The target is methylated-DNA--[protein]-cysteine S-methyltransferase.

Target sequence: MTEFQQLCYKTLKEKVPAGKVITYGGLAKLINHPNAYRAVGSAMNKNPFAPEVPCHRVVKSNGDLGKFAYDISLKVKRLEEESVLVENGKVVDFKKICI

Starting nanobody, numbered sequentially along the chain: QVQLVETGGGLVQAGGSLRLSCAASGNTSGIEAMGWYRQAPGKQRELVAAILGDTTTLYADSVQGRFTISRDNAKNAVYLQMNSLTPEDTAVYFCNAVISDGDDKGDYYFYWGQGTQVTVSS

The two are predicted to dock like this:
Amino acid sequence: MTEFQQLCYKTLKEKVPAGKVITYGGLAKLINHPNAYRAVGSAMNKNPFAPEVPCHRVVKSNGDLGKFAYDISLKVKRLEEESVLVENGKVVDFKKICI
Amino acid sequence: QVQLVETGGGLVQAGGSLRLSCAASGNTSGIEAMGWYRQAPGKQRELVAAILGDTTTLYADSVQGRFTISRDNAKNAVYLQMNSLTPEDTAVYFCNAVISDGDDKGDYYFYWGQGTQVTVSS
């Protein structure tokens, strides 16, 4: 497990609470690697600590759910349990709840 | 193959402390992370604490500030110091090891101990 992966998981858990989302690029910026959005995506796909490390809260810059290491319906379920609504594969009120 | 053995569980009064220990044996060279999960009756197993690599720690919000995870790499052991215990901490505690096949593109494998009972009385 690389130091980059460890930083992704720690930062995501500490900075993105239930009811909020962040983009892959947004998380990359928070960890001071602003161009590393693809590597963030890889770290989310390999996340061994779901749902406590909340990779389901990481979405694309347009509010699309993007890829998920598990079934996409599980990502929707976890978001909706946190009062984040999803319609047609997109986060509802994305700009309001995106960090 | 990795075998994990937990010790240190038991009965304690609220406000008390326990220290859990977990020793790893077998093929331990691929261990990427170790940690503790717990399962209370009627609930799903949940992460309590993990140590990633040598130094990065994660804690469940419900235990932050009360529990401390530590690792002794020479002994292939992980410890959970549990302070200020409450009845809500009552559960079976499982040691966990996350093992990879040697690169960041491979799959993770999870190994579990048998569990140790922690019971906190009021």
């Amino acid at each position: 497990m690389t130091e980059f992966q460890q930083l992704c998981y720690k930062t995501l858990k500490e900075k993105v609470p239930a009811g909020k989302v962040i983009t892959y690029g947004g998380l990359a910026k928070l960890i001071n690697h602003p161009n590393a959005y693809r590597a963030v995506g890889s770290a989310m796909n390999k996340n061994p600590f779901a749902p406590e490390v909340p990779c389901h809260r990481v979405v694309k810059s347009n509010g699309d759910l993007g890829k998920f290491a598990y079934d996409i319906s599980l990502k929707v379920k976890r978001l909706e349990e946190e009062s984040v609504l999803v319609e047609n594969g997109k986060v509802v009120d994305f700009k309001k709840i995106c960090i | 193959q990795v075998q994990l053995v937990e010790t240190g569980g038991g009965l304690v009064q609220a406000g008390g402390s326990l220290r859990l220990s977990c020793a790893a044996s077998g093929n331990t060279s691929g261990i990427e992370a170790m940690g503790w999960y717990r399962q209370a009756p009627g609930k799903q197993r949940e992460l309590v604490a993990a140590i990633l690599g040598d130094t990065t720690t994660l804690y469940a919000d419900s235990v932050q500030g009360r529990f401390t995870i530590s690792r002794d790499n020479a002994k292939n052991a992980v410890y959970l110091q549990m302070n200020s215990l409450t009845p809500e901490d009552t559960a079976v505690y499982f040691c966990n090891a996350v093992i990879s096949d040697g690169d960041d593109k491979g799959d993770y494998y999870f190994y579990w101990g048998q569990g140790t009972q922690v019971t906190v009385s009021s």

All structures and binding outcomes described here came from computation, and none was measured.

The first trial made A50Y and G53Y in the binder's CDR2, where Ala50 grazed the target's Phe49 and Gly53 grazed its Gln6. Predicted affinity fell sharply. The variant could not be placed reliably on the target, perhaps because there was too little room for one or both of the new rings.

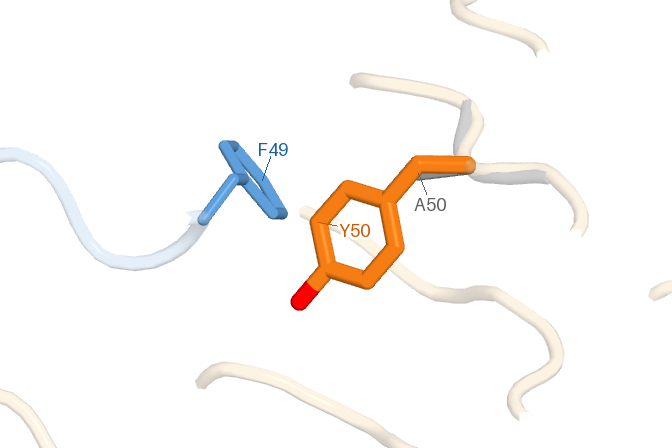
A50Y is shown beside the target's Phe49, with the old side chain gray, the new one orange and target residues blue. These views use one predicted model apiece and draw its polar contacts as dashes; the description keeps to bonds found in a majority of the models.

Trial 2 paired L52Y with T56I, also in CDR2. Leu52 lay against the target's Met1, Gln6, Tyr9 and Phe49, while Thr56 touched its Lys10 and hydrogen-bonded to its Gln6. Predicted affinity dropped steeply, and no dependable complex emerged. Leucine's close fit among several neighbors may have left little space for tyrosine, though either substitution could have been responsible.

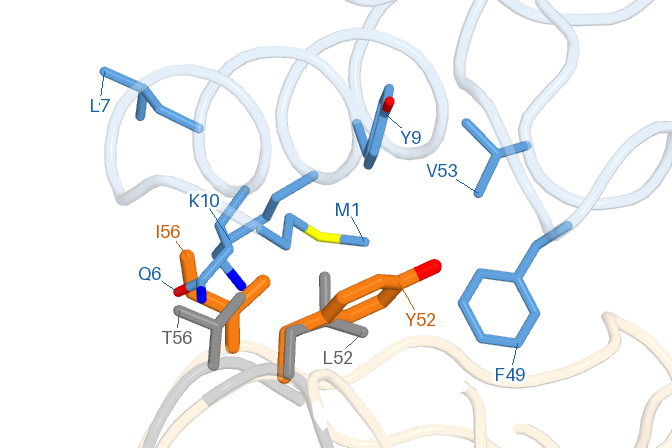
L52Y and T56I are shown with the target's Met1, Gln6, Tyr9, Lys10 and Phe49.

Next came L52A and Y108H, changing that same leucine and a CDR3 tyrosine that rested on the target's Lys46 and Pro48. The result was a large fall in predicted affinity, with the binding geometry unresolved. Both replacements offered less nonpolar surface, which may have weakened the contact at either site.

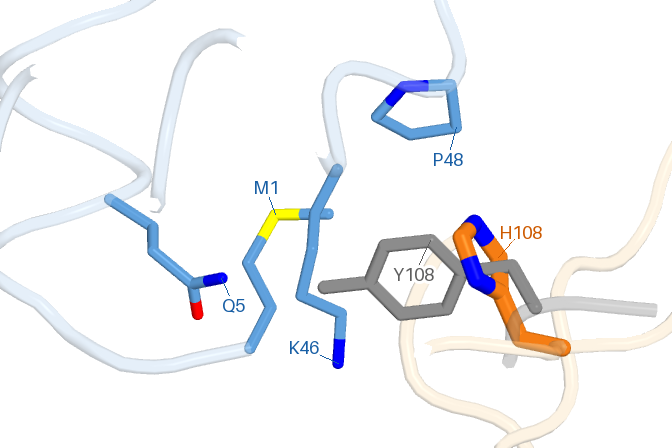
Y108H is shown near the target's Met1, Gln5, Lys46 and Pro48.

Trial 4 made G30S in CDR1 and I99V in CDR3, at positions without any consistent hold on the target. Predicted affinity rose, and this variant became the current lead. Neither new residue engaged the target, although the binder's Tyr108 now reached the target's Met1. An indirect effect on loop shape was possible, but the contacts did not establish a cause.

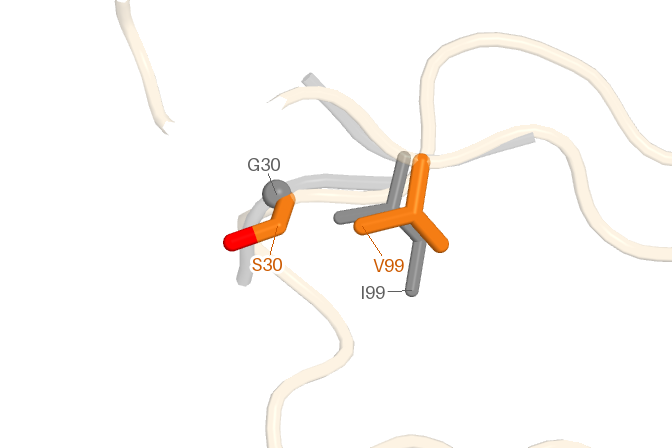
G30S and I99V are shown, with no target residue close enough to be drawn.

V98I and Y108F followed, both in CDR3. In the current lead, Val98 touched the target's Pro48 and Phe49, and Tyr108 lay against its Met1, Lys46 and Pro48 while hydrogen-bonding to its Gln5. Predicted affinity held about level, so the current lead stayed. Both replacements kept the packing, the bond to Gln5 disappeared, and the binder's Ala50 settled against Phe49. The ring at 108 may have mattered more than its hydroxyl, unless the two substitutions offset each other.

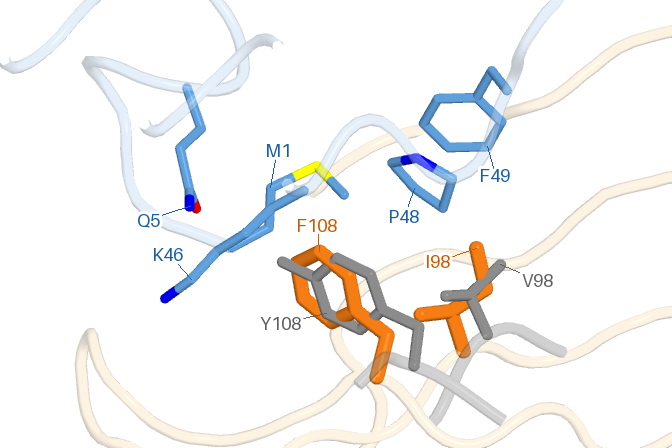
Y108F and V98I are shown with the target's Met1, Gln5, Lys46, Pro48 and Phe49.

Trial 6 combined L58S in CDR2 with G106A in CDR3. Leu58 contacted the target's Lys10 and Phe49, and Gly106 brushed its Lys46. Predicted affinity fell far below the current lead's, and the placement became uncertain. Serine may have left a nonpolar patch uncovered, or alanine may have hindered a backbone shape that glycine allowed.

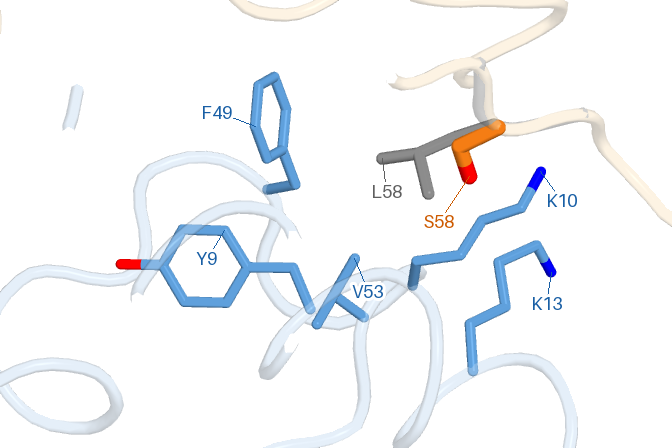
L58S is shown among the target's Tyr9, Lys10, Lys13, Phe49 and Val53.

In trial 7, L58I changed the same leucine, and E32Q changed a CDR1 glutamate that touched the target's Met1 and hydrogen-bonded to its backbone. A rise in predicted affinity made this the current lead. Gln32 kept both interactions without the charge. Ile58 met the target's Tyr9 and Val53 in place of Lys10 and Phe49, and the binder's Ala50 closed against Phe49. Isoleucine, which branches nearer the backbone, may have fitted this patch better, but its contribution could not be separated from glutamine's.

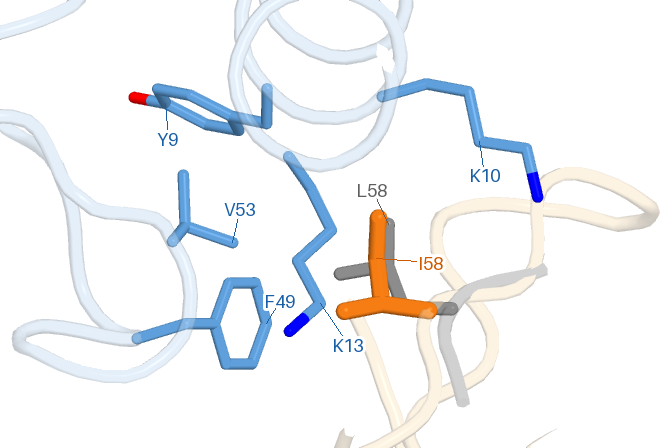
L58I is shown with the target's Tyr9, Lys10, Phe49 and Val53.

Trial 8 made S30G, Q32E and I58L, restoring three starting residues. Ser30 stood clear of the target, Gln32 held its Met1, and Ile58 touched its Tyr9 and Val53. Predicted affinity fell. Glu32 still bonded to Met1, but Leu58 returned to the target's Lys10 and Phe49, and the binder's Ala50 and Val98 both lost their packing against Phe49. This suggested that the residue at 58 influenced how its neighbors sat, though the other reversions could have contributed.

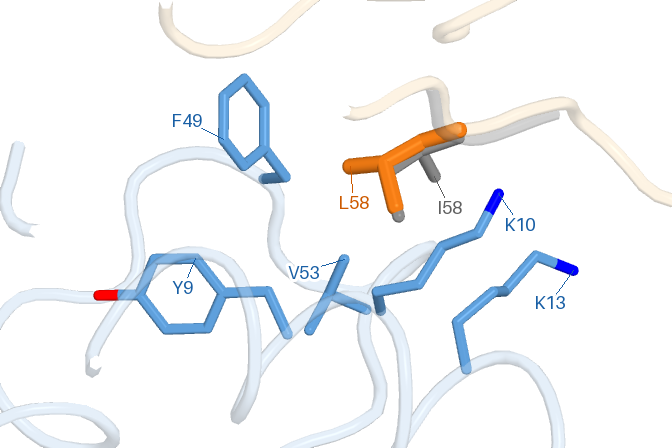
I58L is shown with the target's Tyr9, Lys10, Phe49 and Val53.

T56Y and T57L then altered adjacent CDR2 threonines. Thr56 touched the target's Gln6 and Lys10 and hydrogen-bonded to the former, while Thr57 bonded to Lys10 through both backbone and side chain. Predicted affinity declined steeply, leaving no trustworthy arrangement of the two proteins. The larger side chains may have crowded the target's helix or displaced the backbone bond.

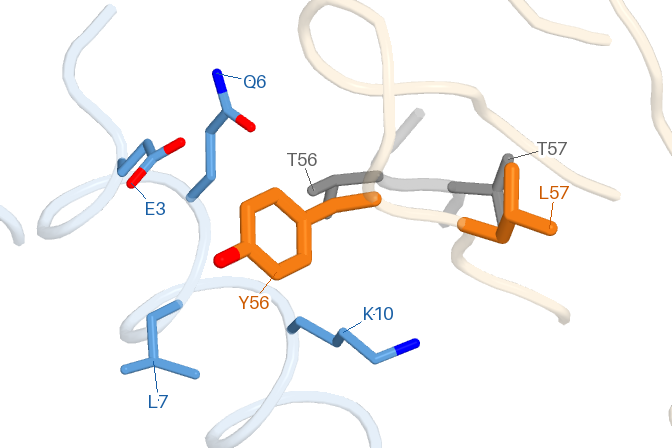
T56Y and T57L are shown beside the target's Gln6, Leu7 and Lys10.

Trial 10 introduced I58D and Y108E. Ile58 sat against the target's Tyr9 and Val53, and Tyr108 against its Met1, Lys46 and Pro48. Predicted affinity fell heavily, and the complex was poorly defined. Carboxylates are costly to remove from water, and the nearby target lysines apparently did not compensate for putting them on largely nonpolar surfaces.

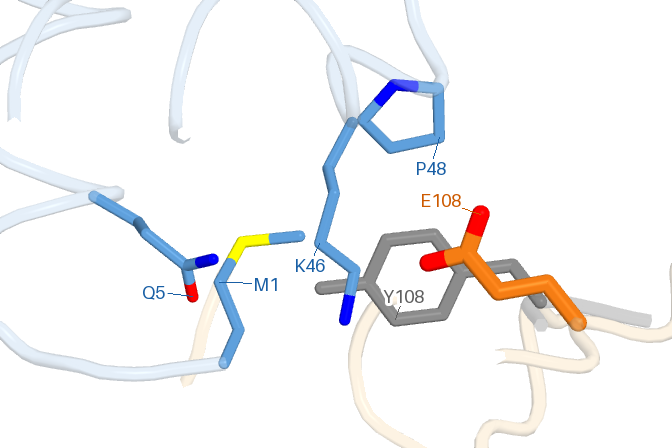
Y108E is shown near the target's Met1, Gln5, Lys46 and Pro48.

Trial 11 changed Ile58 again with I58F, adding F110L at a CDR3 residue that rested on the target's Pro48. There was a large fall in predicted affinity. Phe58 reached the target's Tyr9, Lys10, Lys13, Phe49 and Val53, while Leu110 only skimmed Pro48. New hydrogen bonds joined the binder's Tyr37, Lys105 and Gly106 to the target's Pro48, Lys46 and Gln5, respectively. However, the binder's Leu52 lost Tyr9 and its Thr56 lost Gln6. The bulky ring may have levered CDR2 out of position, so that the added contacts came at the expense of a good fit.

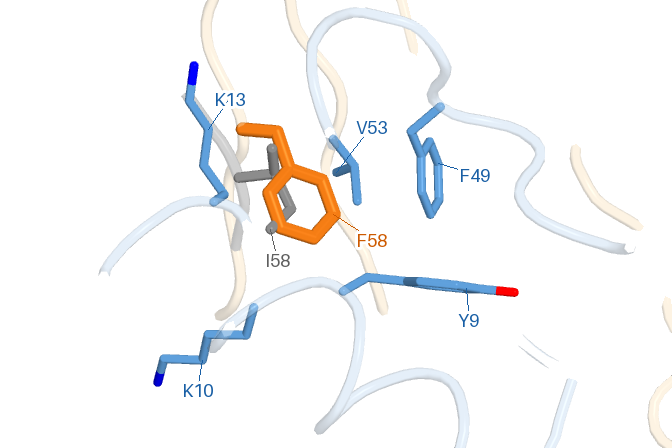
I58F is shown among the target's Tyr9, Lys10, Lys13, Phe49 and Val53.

I58N came next, with V98Y at the valine that touched the target's Pro48 and Phe49. Predicted affinity dropped markedly, and no binding mode could be assigned with confidence. A polar amide may have suited the target's Tyr9 and Val53 poorly, and tyrosine may have overfilled the space at 98.

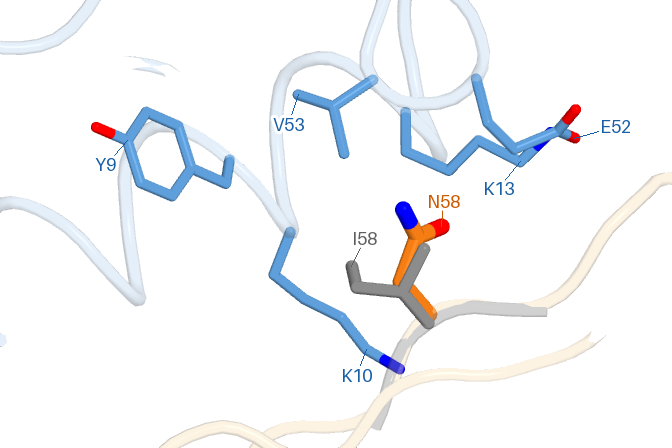
I58N is shown with the target's Tyr9, Lys10, Lys13, Glu52 and Val53.

Trial 13 trimmed two side chains with T57S and V98A. Thr57 was hydrogen-bonded to the target's Lys10, and Val98 covered its Pro48 and Phe49. Predicted affinity fell a long way. Ser57 kept only the backbone bond, and Ala98 no longer held the target. The binder's Ala33 and Phe110 moved against Phe49, while its Ile58 lost Val53. The interface seemed to have shifted around a gap left by valine, although serine could have shared the cost.

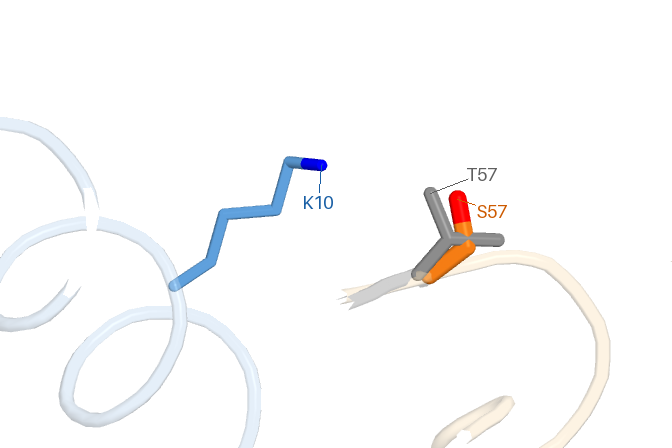
T57S is shown beside the target's Lys10.

Trial 14 brought together T56V in CDR2 and Y109L and F110P in CDR3. Thr56 touched the target's Gln6 and Lys10 and hydrogen-bonded to Gln6, Tyr109 had no lasting contact, and Phe110 rested on the target's Pro48. Predicted affinity rose, and all three substitutions were carried into the current lead. Val56, shaped much like threonine, kept the packing without the hydrogen bond, while neither Leu109 nor Pro110 engaged the target. Proline might have stiffened CDR3, but the contacts did not explain the gain.

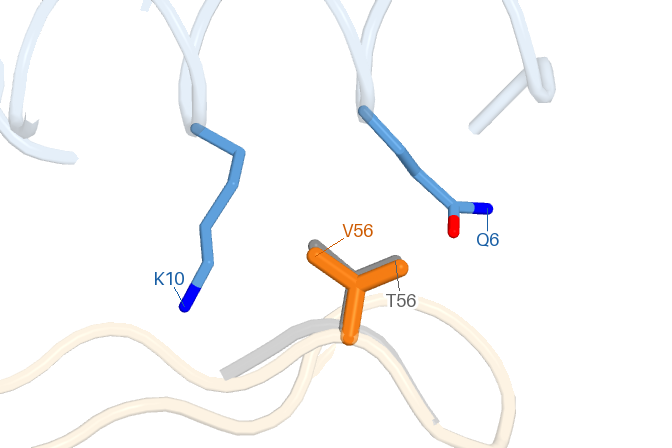
T56V is shown with the target's Gln6 and Lys10.

A33L and L52Q were tried next. Ala33, in CDR1, lightly touched the target's Met1 and Phe49, both of which Leu52 also contacted, along with Gln6 and Tyr9. Predicted affinity fell sharply, with no reliable docking. Leucine at 33 may have been too large, or glutamine too polar for the mostly hydrophobic surroundings of 52.

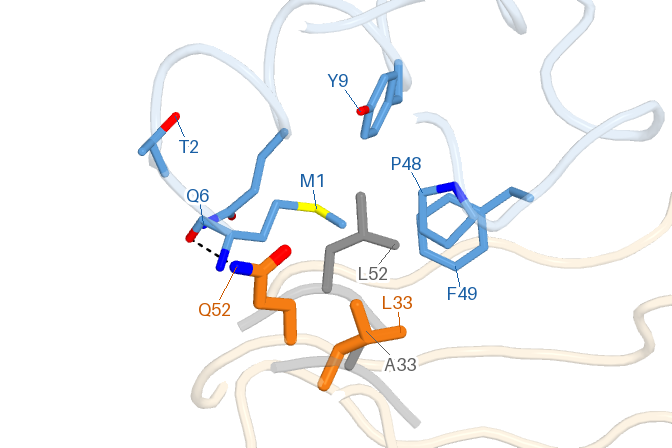
L52Q and A33L are shown with the target's Met1, Gln6, Tyr9, Pro48 and Phe49.

Trial 16 made G53D, V56E and V98E. Gly53 skimmed the target's Gln6, Val56 touched its Gln6 and Lys10, and Val98 lay against its Pro48 and Phe49. A steep fall in predicted affinity followed, and the binder's position was left in doubt. Burying charge against proline and phenylalanine was a plausible cost, though any of the acids could have contributed.

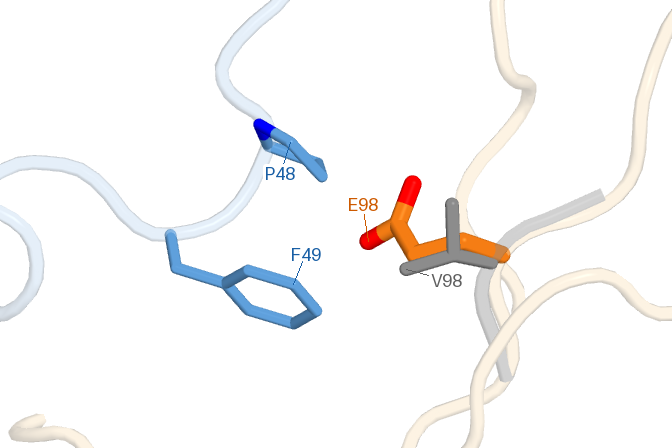
V98E is shown beside the target's Pro48 and Phe49.

In trial 17, A33I enlarged the alanine near the target's Met1 and Phe49, and D104S replaced a CDR3 aspartate with a backbone hydrogen bond to the target's Lys46. Predicted affinity went down greatly, and no convincing complex formed. Serine could in principle make the same backbone bond, so crowding at 33 was a reasonable suspect, though aspartate may have helped shape the loop.

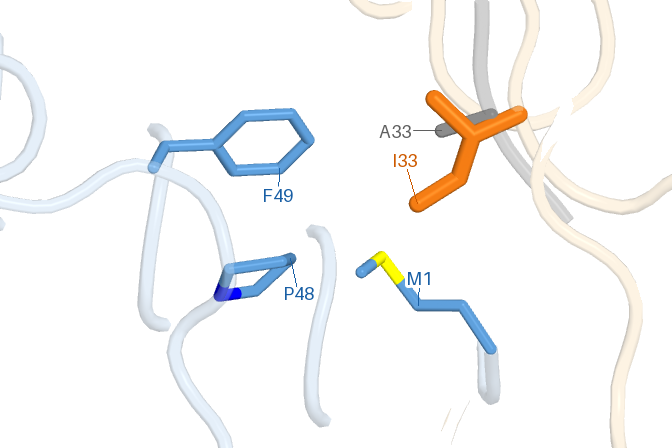
A33I is shown with the target's Met1, Pro48 and Phe49.

Trial 18 combined G53Y, T57G and Y108N. Gly53 lay just beside the target's Gln6, Thr57's backbone bonded to its Lys10, and Tyr108 touched its Met1, Lys46 and Pro48 and bonded to Gln5. Predicted affinity fell severely, and the orientation could not be settled. Added bulk at 53, a looser backbone at 57 and the missing ring at 108 were all possible causes.

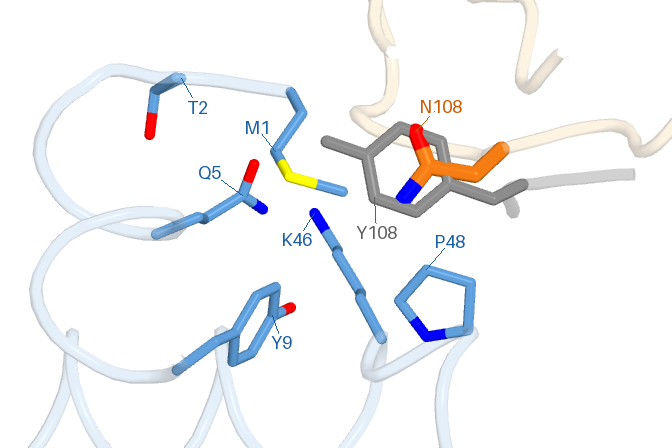
Y108N is shown near the target's Met1, Gln5, Lys46 and Pro48.

Trial 19 paired A33Q with L52A, at the two binder residues that shared the target's Met1 and Phe49. Predicted affinity dropped far below the current lead's, without a credible bound structure. A longer polar side chain at 33 apparently could not make up for the nonpolar surface removed at 52, and may itself have crowded the site.

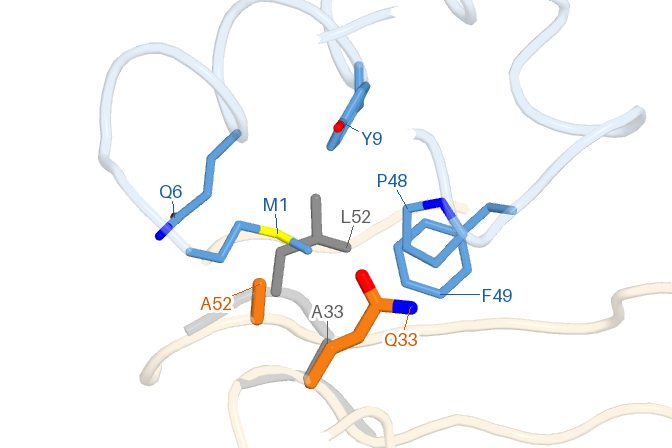
L52A and A33Q are shown with the target's Met1, Gln6, Tyr9, Pro48 and Phe49.

The best design overall came from trial 14 and carried G30S, E32Q, T56V, L58I, I99V, Y109L and F110P. Its predicted affinity was far above the starting design's, and its interface was modelled with confidence.

Final sequence: QVQLVETGGGLVQAGGSLRLSCAASGNTSSIQAMGWYRQAPGKQRELVAAILGDTVTIYADSVQGRFTISRDNAKNAVYLQMNSLTPEDTAVYFCNAVVSDGDDKGDYLPYWGQGTQVTVSS

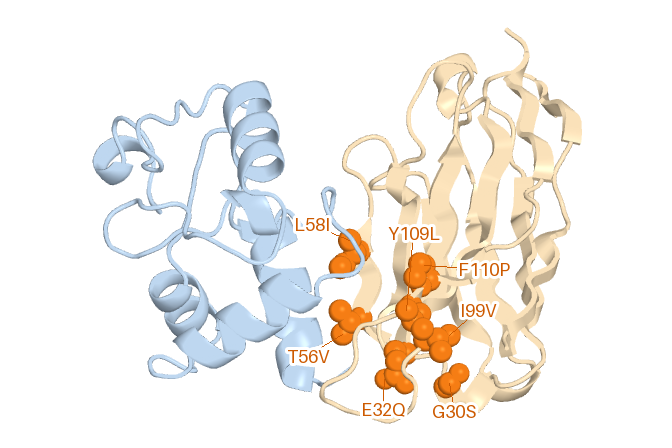
The final complex is shown with the target pale blue, the binder pale orange and the side chains that differ from the start as orange spheres.

The predictions favored a binder that closely covered the target's Met1, Tyr9, Pro48, Phe49 and Val53 with nonpolar side chains. On the binder, that meant leucine at 52, isoleucine at 58, valine or isoleucine at 98, and tyrosine or phenylalanine at 108. Framework Leu47 also touched the target's Phe49 and Glu52. Compact residues were favored alongside these: alanine at 33 and 50, glycine at 53, and valine or threonine at 56.

Polar contacts completed the modelled interface. The binder's Gln32 bonded to the backbone of the target's Met1, its Thr57 backbone to Lys10, and its Asp104 and Gly106 backbones to Lys46, while its Asp61 formed a salt bridge with Lys13. The side-chain hydrogen bonds at binder positions 56 and 108 appeared dispensable, as did the ring at 110.

The predictions disfavored enlarging binder positions 33, 50 and 53, placing aromatic rings at 52, 56, 58 or 98, and putting small, polar or acidic residues at 52, 58, 98 or 108. Because every trial changed several residues, these preferences were inferred from combinations. Taken together, they favored nonpolar side chains of the right size over simply adding contacts.